# Side-chain chemistry at an antibody interface with a rhodanese domain

A surface that mixes charged groups, tyrosine rings and exposed loop backbone is a demanding place to bind. Covering its nonpolar patches also strips water from the polar groups beside them, which then need partners at the right distance and angle. An antibody Fv faced this problem on a rhodanese domain-containing protein from Nitrosopumilales.

Target sequence: MKNSDTSFGLNESQLYDLIQHDGNLVICDLRKKEDFAKGHIKKSILVQYTEENLLDIPKLSKVVLISKDEEQSKKMSITLHSHNIDAYYLIGGIKNWSKGLYYTNISYVGTGYL

Starting Fv: VH: QVQLQESGPGLVKPSETLSLTCTVSGFPVSLDYWHWVRQAPGKGLEWLGVIELQGATNYNTPFTSRLTISVDTSKNQFSLKLSSVTAADTAVYYCAREDRNSDMHWGQGTLVTVSS VL: EIVLTQSPDFQSVTPKEKVTITCRASQSIYRDLHWYQQKPDQSPKLLIKHASQSVSGIPSRFSGSGSGTDFTLTINSLEAEDAATYYCQQDFNIPPTFGQGTKLEIK

Predicted starting complex, target first:
Amino acid sequence: MKNSDTSFGLNESQLYDLIQHDGNLVICDLRKKEDFAKGHIKKSILVQYTEENLLDIPKLSKVVLISKDEEQSKKMSITLHSHNIDAYYLIGGIKNWSKGLYYTNISYVGTGYL
Amino acid sequence: QVQLQESGPGLVKPSETLSLTCTVSGFPVSLDYWHWVRQAPGKGLEWLGVIELQGATNYNTPFTSRLTISVDTSKNQFSLKLSSVTAADTAVYYCAREDRNSDMHWGQGTLVTVSS
Amino acid sequence: EIVLTQSPDFQSVTPKEKVTITCRASQSIYRDLHWYQQKPDQSPKLLIKHASQSVSGIPSRFSGSGSGTDFTLTINSLEAEDAATYYCQQDFNIPPTFGQGTKLEIK
Repeated sequence: MKNSDTSFGLNESQLYDLIQHDGNLVICDLRKKEDFAKGHIKKSILVQYTEENLLDIPKLSKVVLISKDEEQSKKMSITLHSHNIDAYYLIGGIKNWSKGLYYTNISYVGTGYL
Repeated sequence: QVQLQESGPGLVKPSETLSLTCTVSGFPVSLDYWHWVRQAPGKGLEWLGVIELQGATNYNTPFTSRLTISVDTSKNQFSLKLSSVTAADTAVYYCAREDRNSDMHWGQGTLVTVSS
Repeated sequence: EIVLTQSPDFQSVTPKEKVTITCRASQSIYRDLHWYQQKPDQSPKLLIKHASQSVSGIPSRFSGSGSGTDFTLTINSLEAEDAATYYCQQDFNIPPTFGQGTKLEIK
């Protein structure tokens, strides 16, 4: 059975650099719609946690998972790797993110992919 | 080659709605990030808002009650509506594309004058 | 709101000289500072992204530096075509904001 693997963890600086340099990066925020609306990482998308939804992500080279702390996203990264998806997670989760947050109106937040 | 073209009325009466459309060619408007920015004559640049993936919008605070940004994927366009305009809304309006490498590509801009 | 203050507001310079323009943010914006060039009656053109990253199609004489609150745009060996207004811009937080501009003229 696959357990959590810290080798797929990204620190804050690593994620920041990927956002700027990897045009095929998809940043999936696994939190609730309300939390996403109050503050999310720039260019992230809200994804309600199911394997079906995450497997429908466009054929991009790399996925980064965001949760409040790292636990949910770390577990999901293991699941996605079992489906041959190149998935990473943010160490410490979004609560420790210091590189700025975007927000939006809850009524406009979608749950689909591209 | 991706191109952006603003269109809409050049003259709008006070208290009416300013409505502009950005027509995108060479790239689907459903991808990337689409901004509106304006510049009053002789003044600096003022960011108005963006529409992101999944239709999420972020508006500059003074405009949240007056501004709507929307997308029409069938025409490959995104649009700006600014209600209850005054002379202070006279500006050149730009649409812009932010790609995934954070490069910005701007339209030509269109002057909108708010006058009786 | 994050306020960006540029210095100087205006500078008249001789071709081939080195020019520096500064931008100070009212709070830390890490490296989320971008530089634009705007010529009269033209759209802004991105010169430098994320404080110091190059942009395709931009001459190598343009470079940027800084992080936190203090940022600099440098033009090494100024060309006549570089006469323009220069803006810094941050997108660290909503709303993105612009500096007031620096107008650069050639002597």

Structures and effects alike were computed, not measured, with each effect resting on how a structure prediction model rated the interface.

Antibody residues are marked heavy or light, and numbering runs sequentially along each chain, without an antibody numbering scheme. Each candidate was made from the incumbent, the best design up to that point, and compared with it.

## CDR-H3 and the light-chain loops, around the target's helix and lysine pair

In the starting model, light CDR-L1 and CDR-L2 lay along the target helix carrying Y16, D17, Q20 and H21. Heavy E98 and light D91 supplied negative charge to the target's lysine pair, K42 and K43, while heavy CDR-H2 met target I45, L46 and T104.

The first candidate, heavy N101->S/light R31->L, left predicted affinity about the same. Heavy N101 had only grazed target residues Q20 to G23, and serine was similarly peripheral, near target Q20 and K43. Light R31 had rested against target Y16 and formed a salt bridge with target D17, and leucine kept only the packing. Nearby, heavy R100 lost its contact with target G23 and gained a backbone hydrogen bond to target K43. The salt bridge looked dispensable, although paired changes can mask each other. Neither was carried forward.

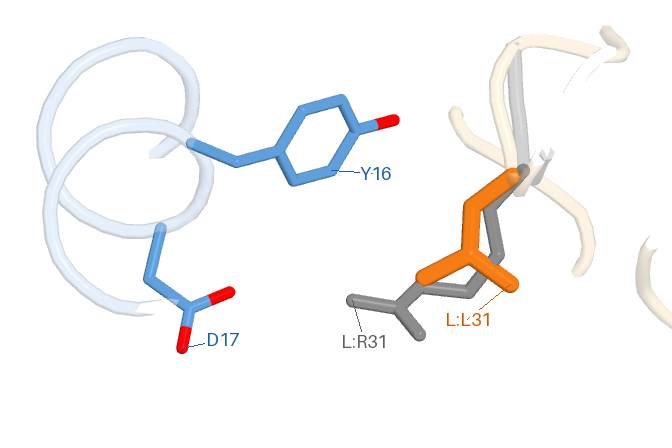
Light R31->L beside target Y16 and D17, with the old side chain in gray, the new one in orange and target residues in blue. The close-ups each come from a single predicted structure, whose polar contacts are dashed; a bond that most other predictions lack is treated as absent in the text.

Heavy R100->W was predicted to impair binding severely. This CDR-H3 arginine had lain against target G23 and hydrogen-bonded to the backbone of target L25. With tryptophan, the complex could not be modelled reliably, so its new contacts were unknown. A rigid double ring may have been unable to fit where a slender, flexible cation had reached the backbone.

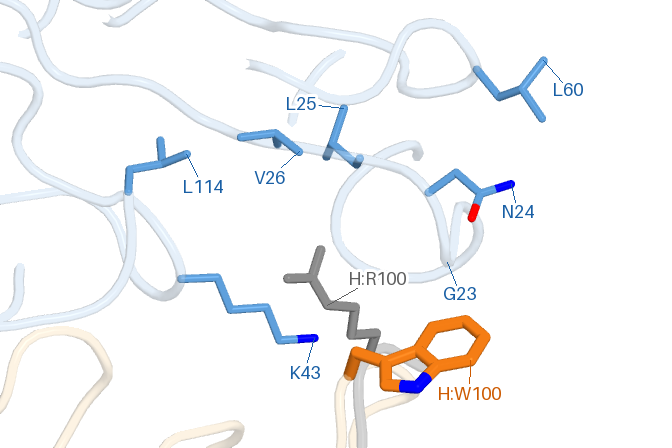
Heavy R100->W with target G23, N24, L25 and K43 among the surrounding residues.

Predicted affinity was also far lower with heavy R100->Y. No dependable pose showed what replaced the arginine's contacts with target G23 and L25. Tyrosine is smaller than tryptophan and has a hydroxyl, so the result suggested that hydrogen-bonding ability could not make a neutral aromatic suit this position.

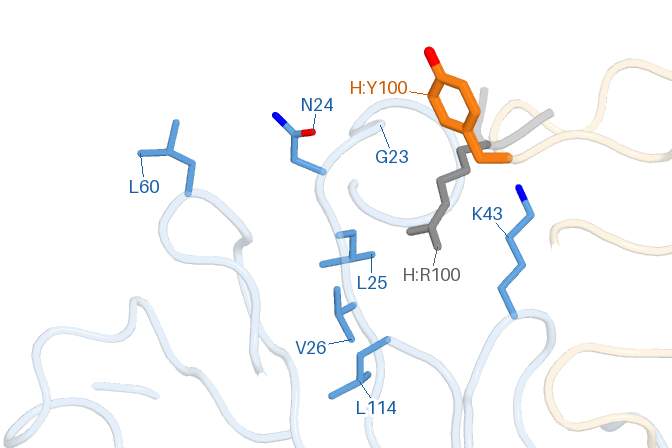
Heavy R100->Y near the target stretch from G23 to V26 and target K43.

Light D91->E, in CDR-L3, brought a large drop in predicted affinity. The aspartate had formed a salt bridge with target K42 while its backbone hydrogen-bonded to target Y102. The glutamate variant could not be placed with confidence. Because the charge was unchanged, the likely problem was reach: an extra methylene can carry a carboxylate past its partner or crowd its neighbours.

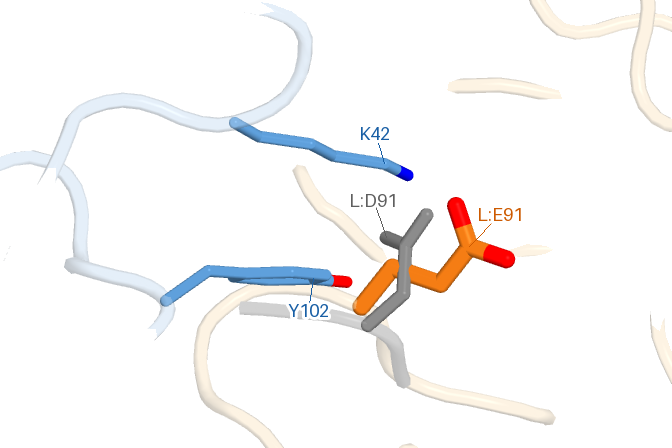
Light D91->E laid onto the incumbent's pose, with target K42 and Y102.

Light R31->Y made little difference to predicted binding, and the incumbent stayed. Like leucine, tyrosine preserved the packing against target Y16 and gave up the salt bridge to target D17. Exposed ion pairs often contribute little because water solvates both partners well, which may have been the case here.

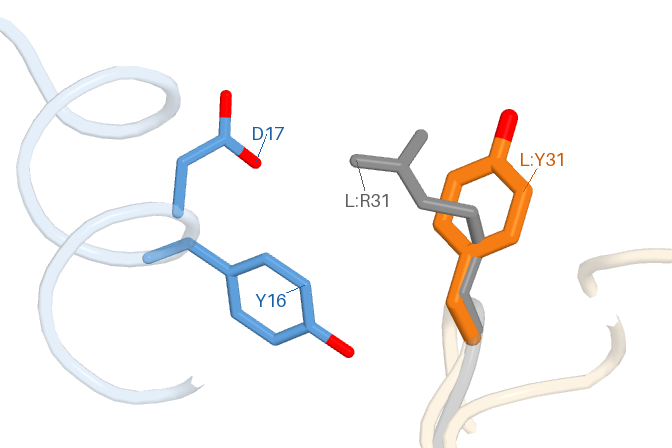
Light R31->Y next to target Y16 and D17.

The double change heavy R100->N/light D91->S was predicted to impair binding. It put shorter, neutral side chains in place of the arginine that had reached the backbone of target L25 and the aspartate that had paired with target K42. The resulting pose was too uncertain to interpret, and the loss could not be assigned to either change alone.

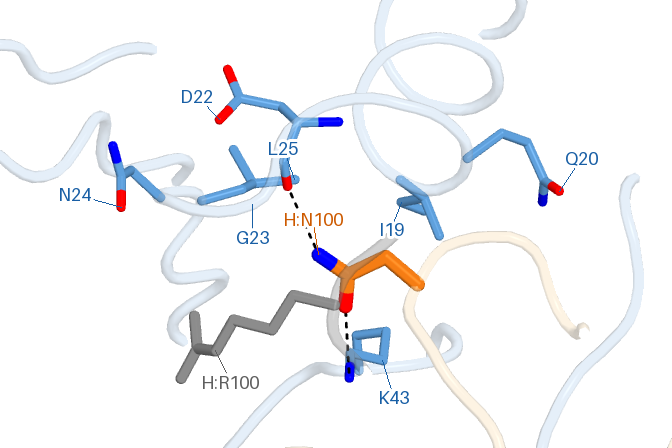
Heavy R100->N with target Q20, D22, G23, L25 and K43.

With heavy R100->K, predicted affinity held level, and arginine was retained. Lysine gave up the contacts with target G23 and L25 and made a hydrogen bond from its own backbone to target K43. Heavy T57 also lost its backbone bond to target T104. Set beside the aromatic candidates, this suggested that a long, flexible, positive side chain mattered more than the particular bond to target L25.

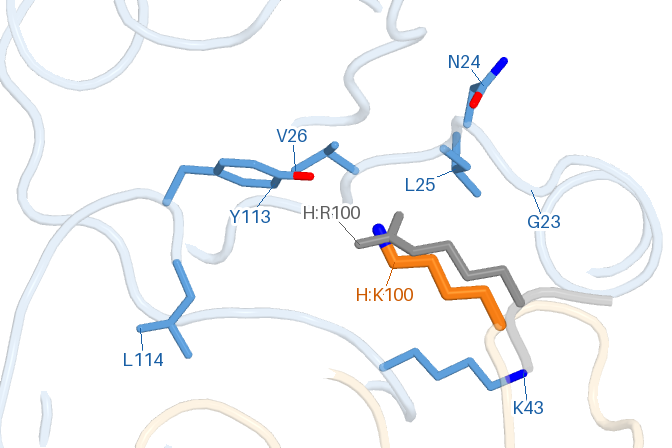
Heavy R100->K shown with target G23, L25, K43, Y113 and L114.

Trimming CDR-L2 with light Q53->A had no clear effect on predicted binding, and the change was not kept. The glutamine had touched target H21 and hydrogen-bonded to it, whereas alanine made no consistent contact. That bond was probably worth little more than the bonds both side chains could make to water.

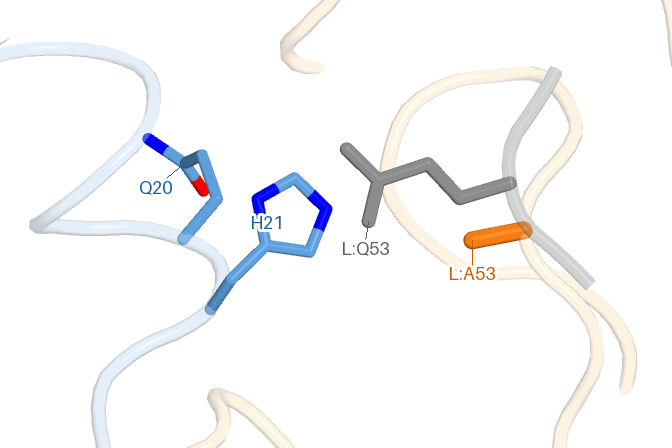
Light Q53->A beside target Q20 and H21.

Light R31->W lowered predicted affinity sharply. The arginine had engaged target Y16 and D17, but no trustworthy arrangement emerged for tryptophan. Loss of the salt bridge was an unlikely explanation, since leucine and tyrosine had both done without it. More plausibly, the broad indole was too large or awkwardly shaped for the space beside the helix.

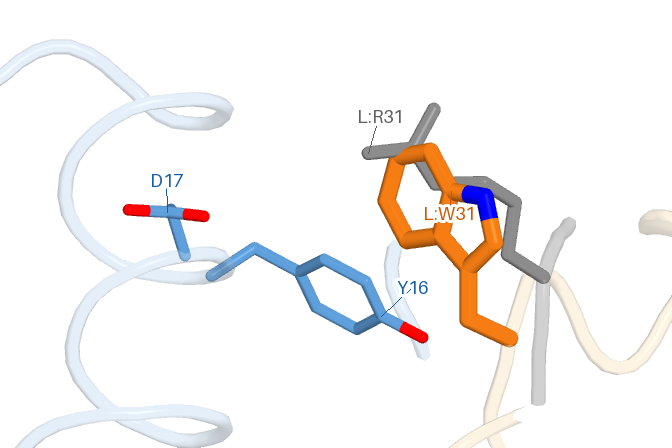
Light R31->W with target Y16 and D17.

## The light chain and the target loop from K99 to Y102

Light P96->W was predicted to improve binding, and this candidate became the incumbent. The CDR-L3 proline had scarcely reached target Y102, whereas tryptophan, with its longer reach and ring NH, hydrogen-bonded to it. Target K42 changed partners as well, losing its salt bridge with heavy E98 while gaining one with light D32 and a hydrogen bond to the backbone of light D91. The benefit may have come from both the direct bond and this rearrangement.

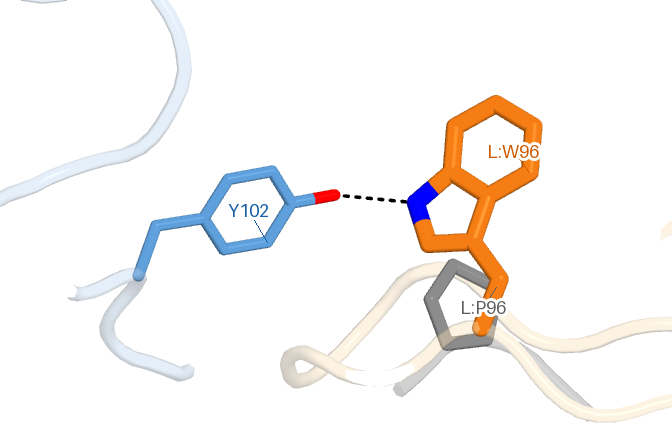
Light P96->W and target Y102.

Predicted affinity was higher again with light Y30->E, which was also carried forward. The CDR-L1 tyrosine had packed against target Y16 and K99. Glutamate preserved both contacts and added a salt bridge to that lysine, apparently supplying a complementary charge at little cost in packing. Its neighbours gained hydrogen bonds too, from the backbone of light R31 to target Y16 and from light D32 to target Q20.

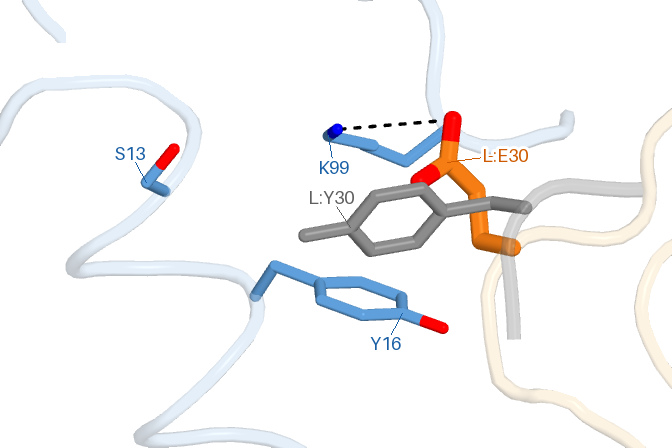
Light Y30->E among target S13, Y16 and K99.

## The base of CDR-H3 and the flank of CDR-H2

Heavy D103->N was essentially neutral for predicted binding and did not displace the incumbent. Neither aspartate nor asparagine made a lasting contact with the target from this CDR-H3 position, so the charge had no evident role in the interface.

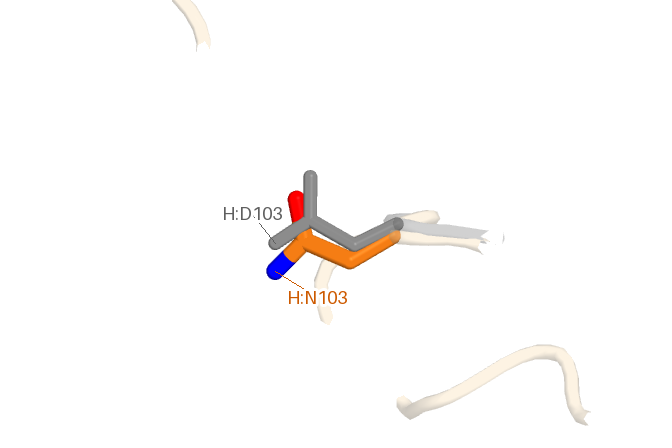
Heavy D103->N, with no target residue near enough to be drawn.

Heavy N58->G/heavy D103->N raised predicted affinity, and both changes entered the incumbent. Heavy N58 had hydrogen-bonded to the backbone of target Y103. Glycine merely brushed target Y103 and T104, and heavy N103 still made no steady contact.

The gains appeared elsewhere in CDR-H2. Heavy E52 bonded to target H40, the backbone of heavy Q54 bonded to target S107, and heavy T57 exchanged its bond to target T104 for a backbone-to-backbone bond with target N105. Packing was lost between heavy R100 and target G23, and between light I94 and target Y103. Since heavy D103->N alone had been neutral, removing heavy N58 was probably the deciding change, perhaps by letting the loop settle differently, though a joint effect remained possible.

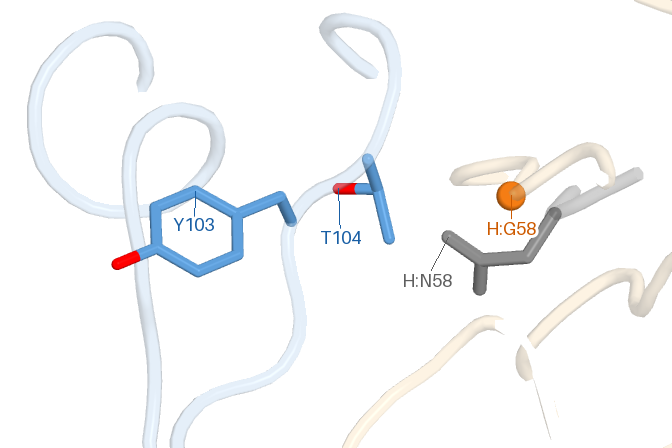
Heavy N58->G beside target Y103 and T104.

## Side chains facing the target's loops

Heavy Y33->E, in CDR-H1, left predicted affinity roughly where it was and was not adopted. Tyrosine had lain against target K43 and hydrogen-bonded to its backbone. Glutamate hardly touched that lysine and formed no salt bridge, so opposite charges did not pair simply by being near each other. Target K43 also lost its packing with heavy E98 and its hydrogen bonds with heavy R100 and S102. The contacts did not explain why these losses cost so little.

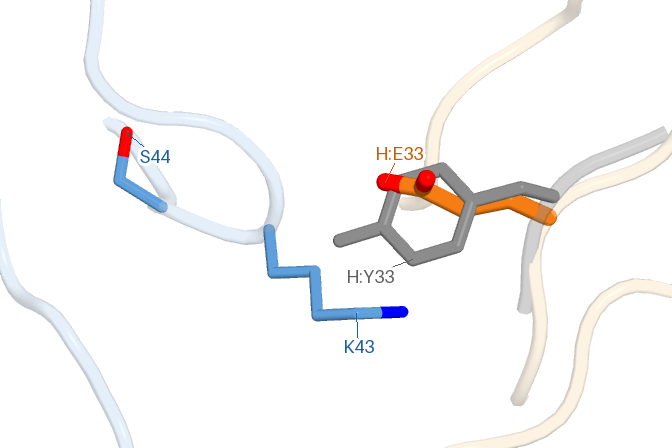
Heavy Y33->E with target K43 and S44.

Light F92->T was predicted neither to improve nor to impair binding appreciably, so phenylalanine stayed. Its ring had covered target K99 and G100, while threonine only skimmed the target loop from K99 to Y102. This aromatic contact apparently added little, perhaps because it lay on a surface and filled no pocket.

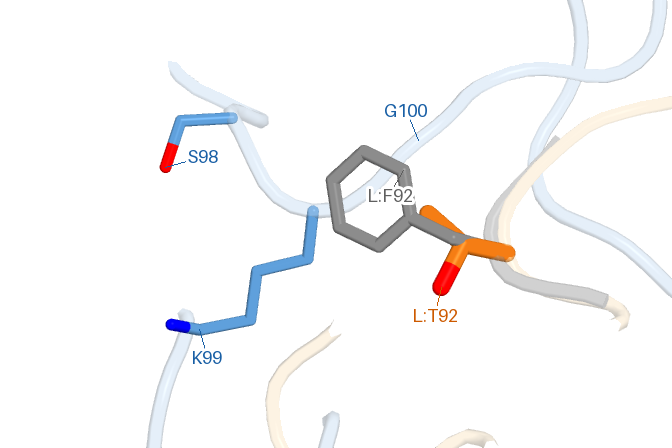
Light F92->T near target S98, K99 and G100.

Heavy G58->L matched the incumbent in predicted affinity without replacing it. Where glycine had made only glancing contact, leucine packed against target Y102 and T104. Heavy I51 gained contacts with target G112 and Y113, and the backbone of heavy S30 bonded to target Y113. In exchange, heavy Q54 lost its packing with target L46 and its bond to target S107, and heavy A56 came away from target T104. Tolerance of leucine argued that the earlier gain owed more to losing asparagine than to glycine's small size or flexibility.

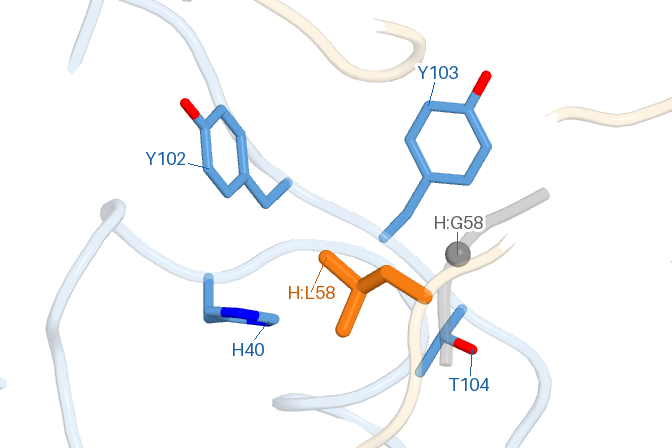
Heavy G58->L with target H40, Y102, Y103 and T104.

Predicted binding hardly moved with heavy N101->H, and the change was left out. Asparagine had sat at the fringe of target D22, G23 and K43, and the histidine ring settled against target G23. Together with the earlier serine candidate, this suggested a permissive CDR-H3 position where a little extra contact earned nothing.

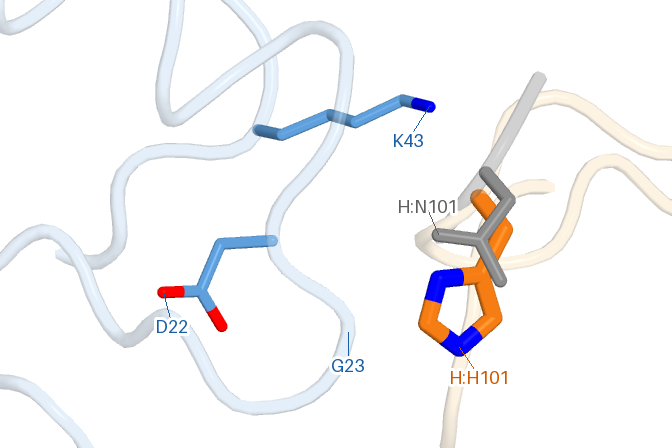
Heavy N101->H beside target D22, G23 and K43.

Heavy Q54->G likewise gave about the same predicted affinity, and the incumbent stood. Glutamine had packed against target I45 and L46, hydrogen-bonded to the backbones of target L46 and G112, and used its own backbone to bond to target S107. Glycine lay only loosely near target S107 and V109 to T111, and heavy E98 lost its packing with target K43. The contacts alone did not account for this tolerance, though the cost of ordering and desolvating a glutamine may have offset its bonds.

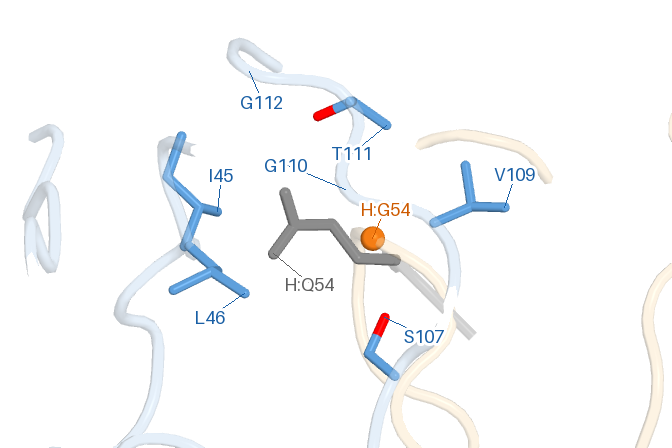
Heavy Q54->G with target I45, L46, S107 and the stretch from V109 to G112.

## The interface as a whole

The best design carried heavy N58->G/heavy D103->N/light Y30->E/light P96->W. Its predicted affinity was far higher than that of the starting Fv, and its interface was modelled with confidence.

Final Fv: VH: QVQLQESGPGLVKPSETLSLTCTVSGFPVSLDYWHWVRQAPGKGLEWLGVIELQGATGYNTPFTSRLTISVDTSKNQFSLKLSSVTAADTAVYYCAREDRNSNMHWGQGTLVTVSS VL: EIVLTQSPDFQSVTPKEKVTITCRASQSIERDLHWYQQKPDQSPKLLIKHASQSVSGIPSRFSGSGSGTDFTLTINSLEAEDAATYYCQQDFNIPWTFGQGTKLEIK

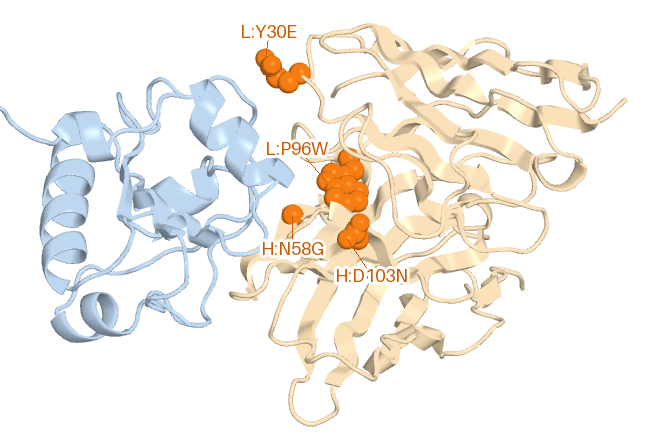
The whole final complex, with the target in pale blue, the antibody in pale orange and side chains that differ from the start as orange spheres.

The predictions favored a binder that met the target's lysines with well-placed acids: light D32 and D91 at target K42, heavy E98 at target K43, and light E30 at target K99. They also favored tryptophan at light 96, within hydrogen-bonding reach of target Y102, and a flexible cation, arginine or lysine, at heavy 100. At heavy 58, glycine or leucine appeared preferable to asparagine, with both assessed alongside heavy N103. Light 31 accepted arginine, leucine or tyrosine, each of which packed against target Y16.

Heavy 33, 54 and 101 and light 53 and 92 each tolerated the substitutions tried, even when contacts disappeared, although they were not tested together. The changes to avoid, according to the predictions, were tryptophan or tyrosine at heavy 100, tryptophan at light 31, lengthening light D91 to glutamate, and replacing heavy R100 and light D91 together with short, neutral side chains.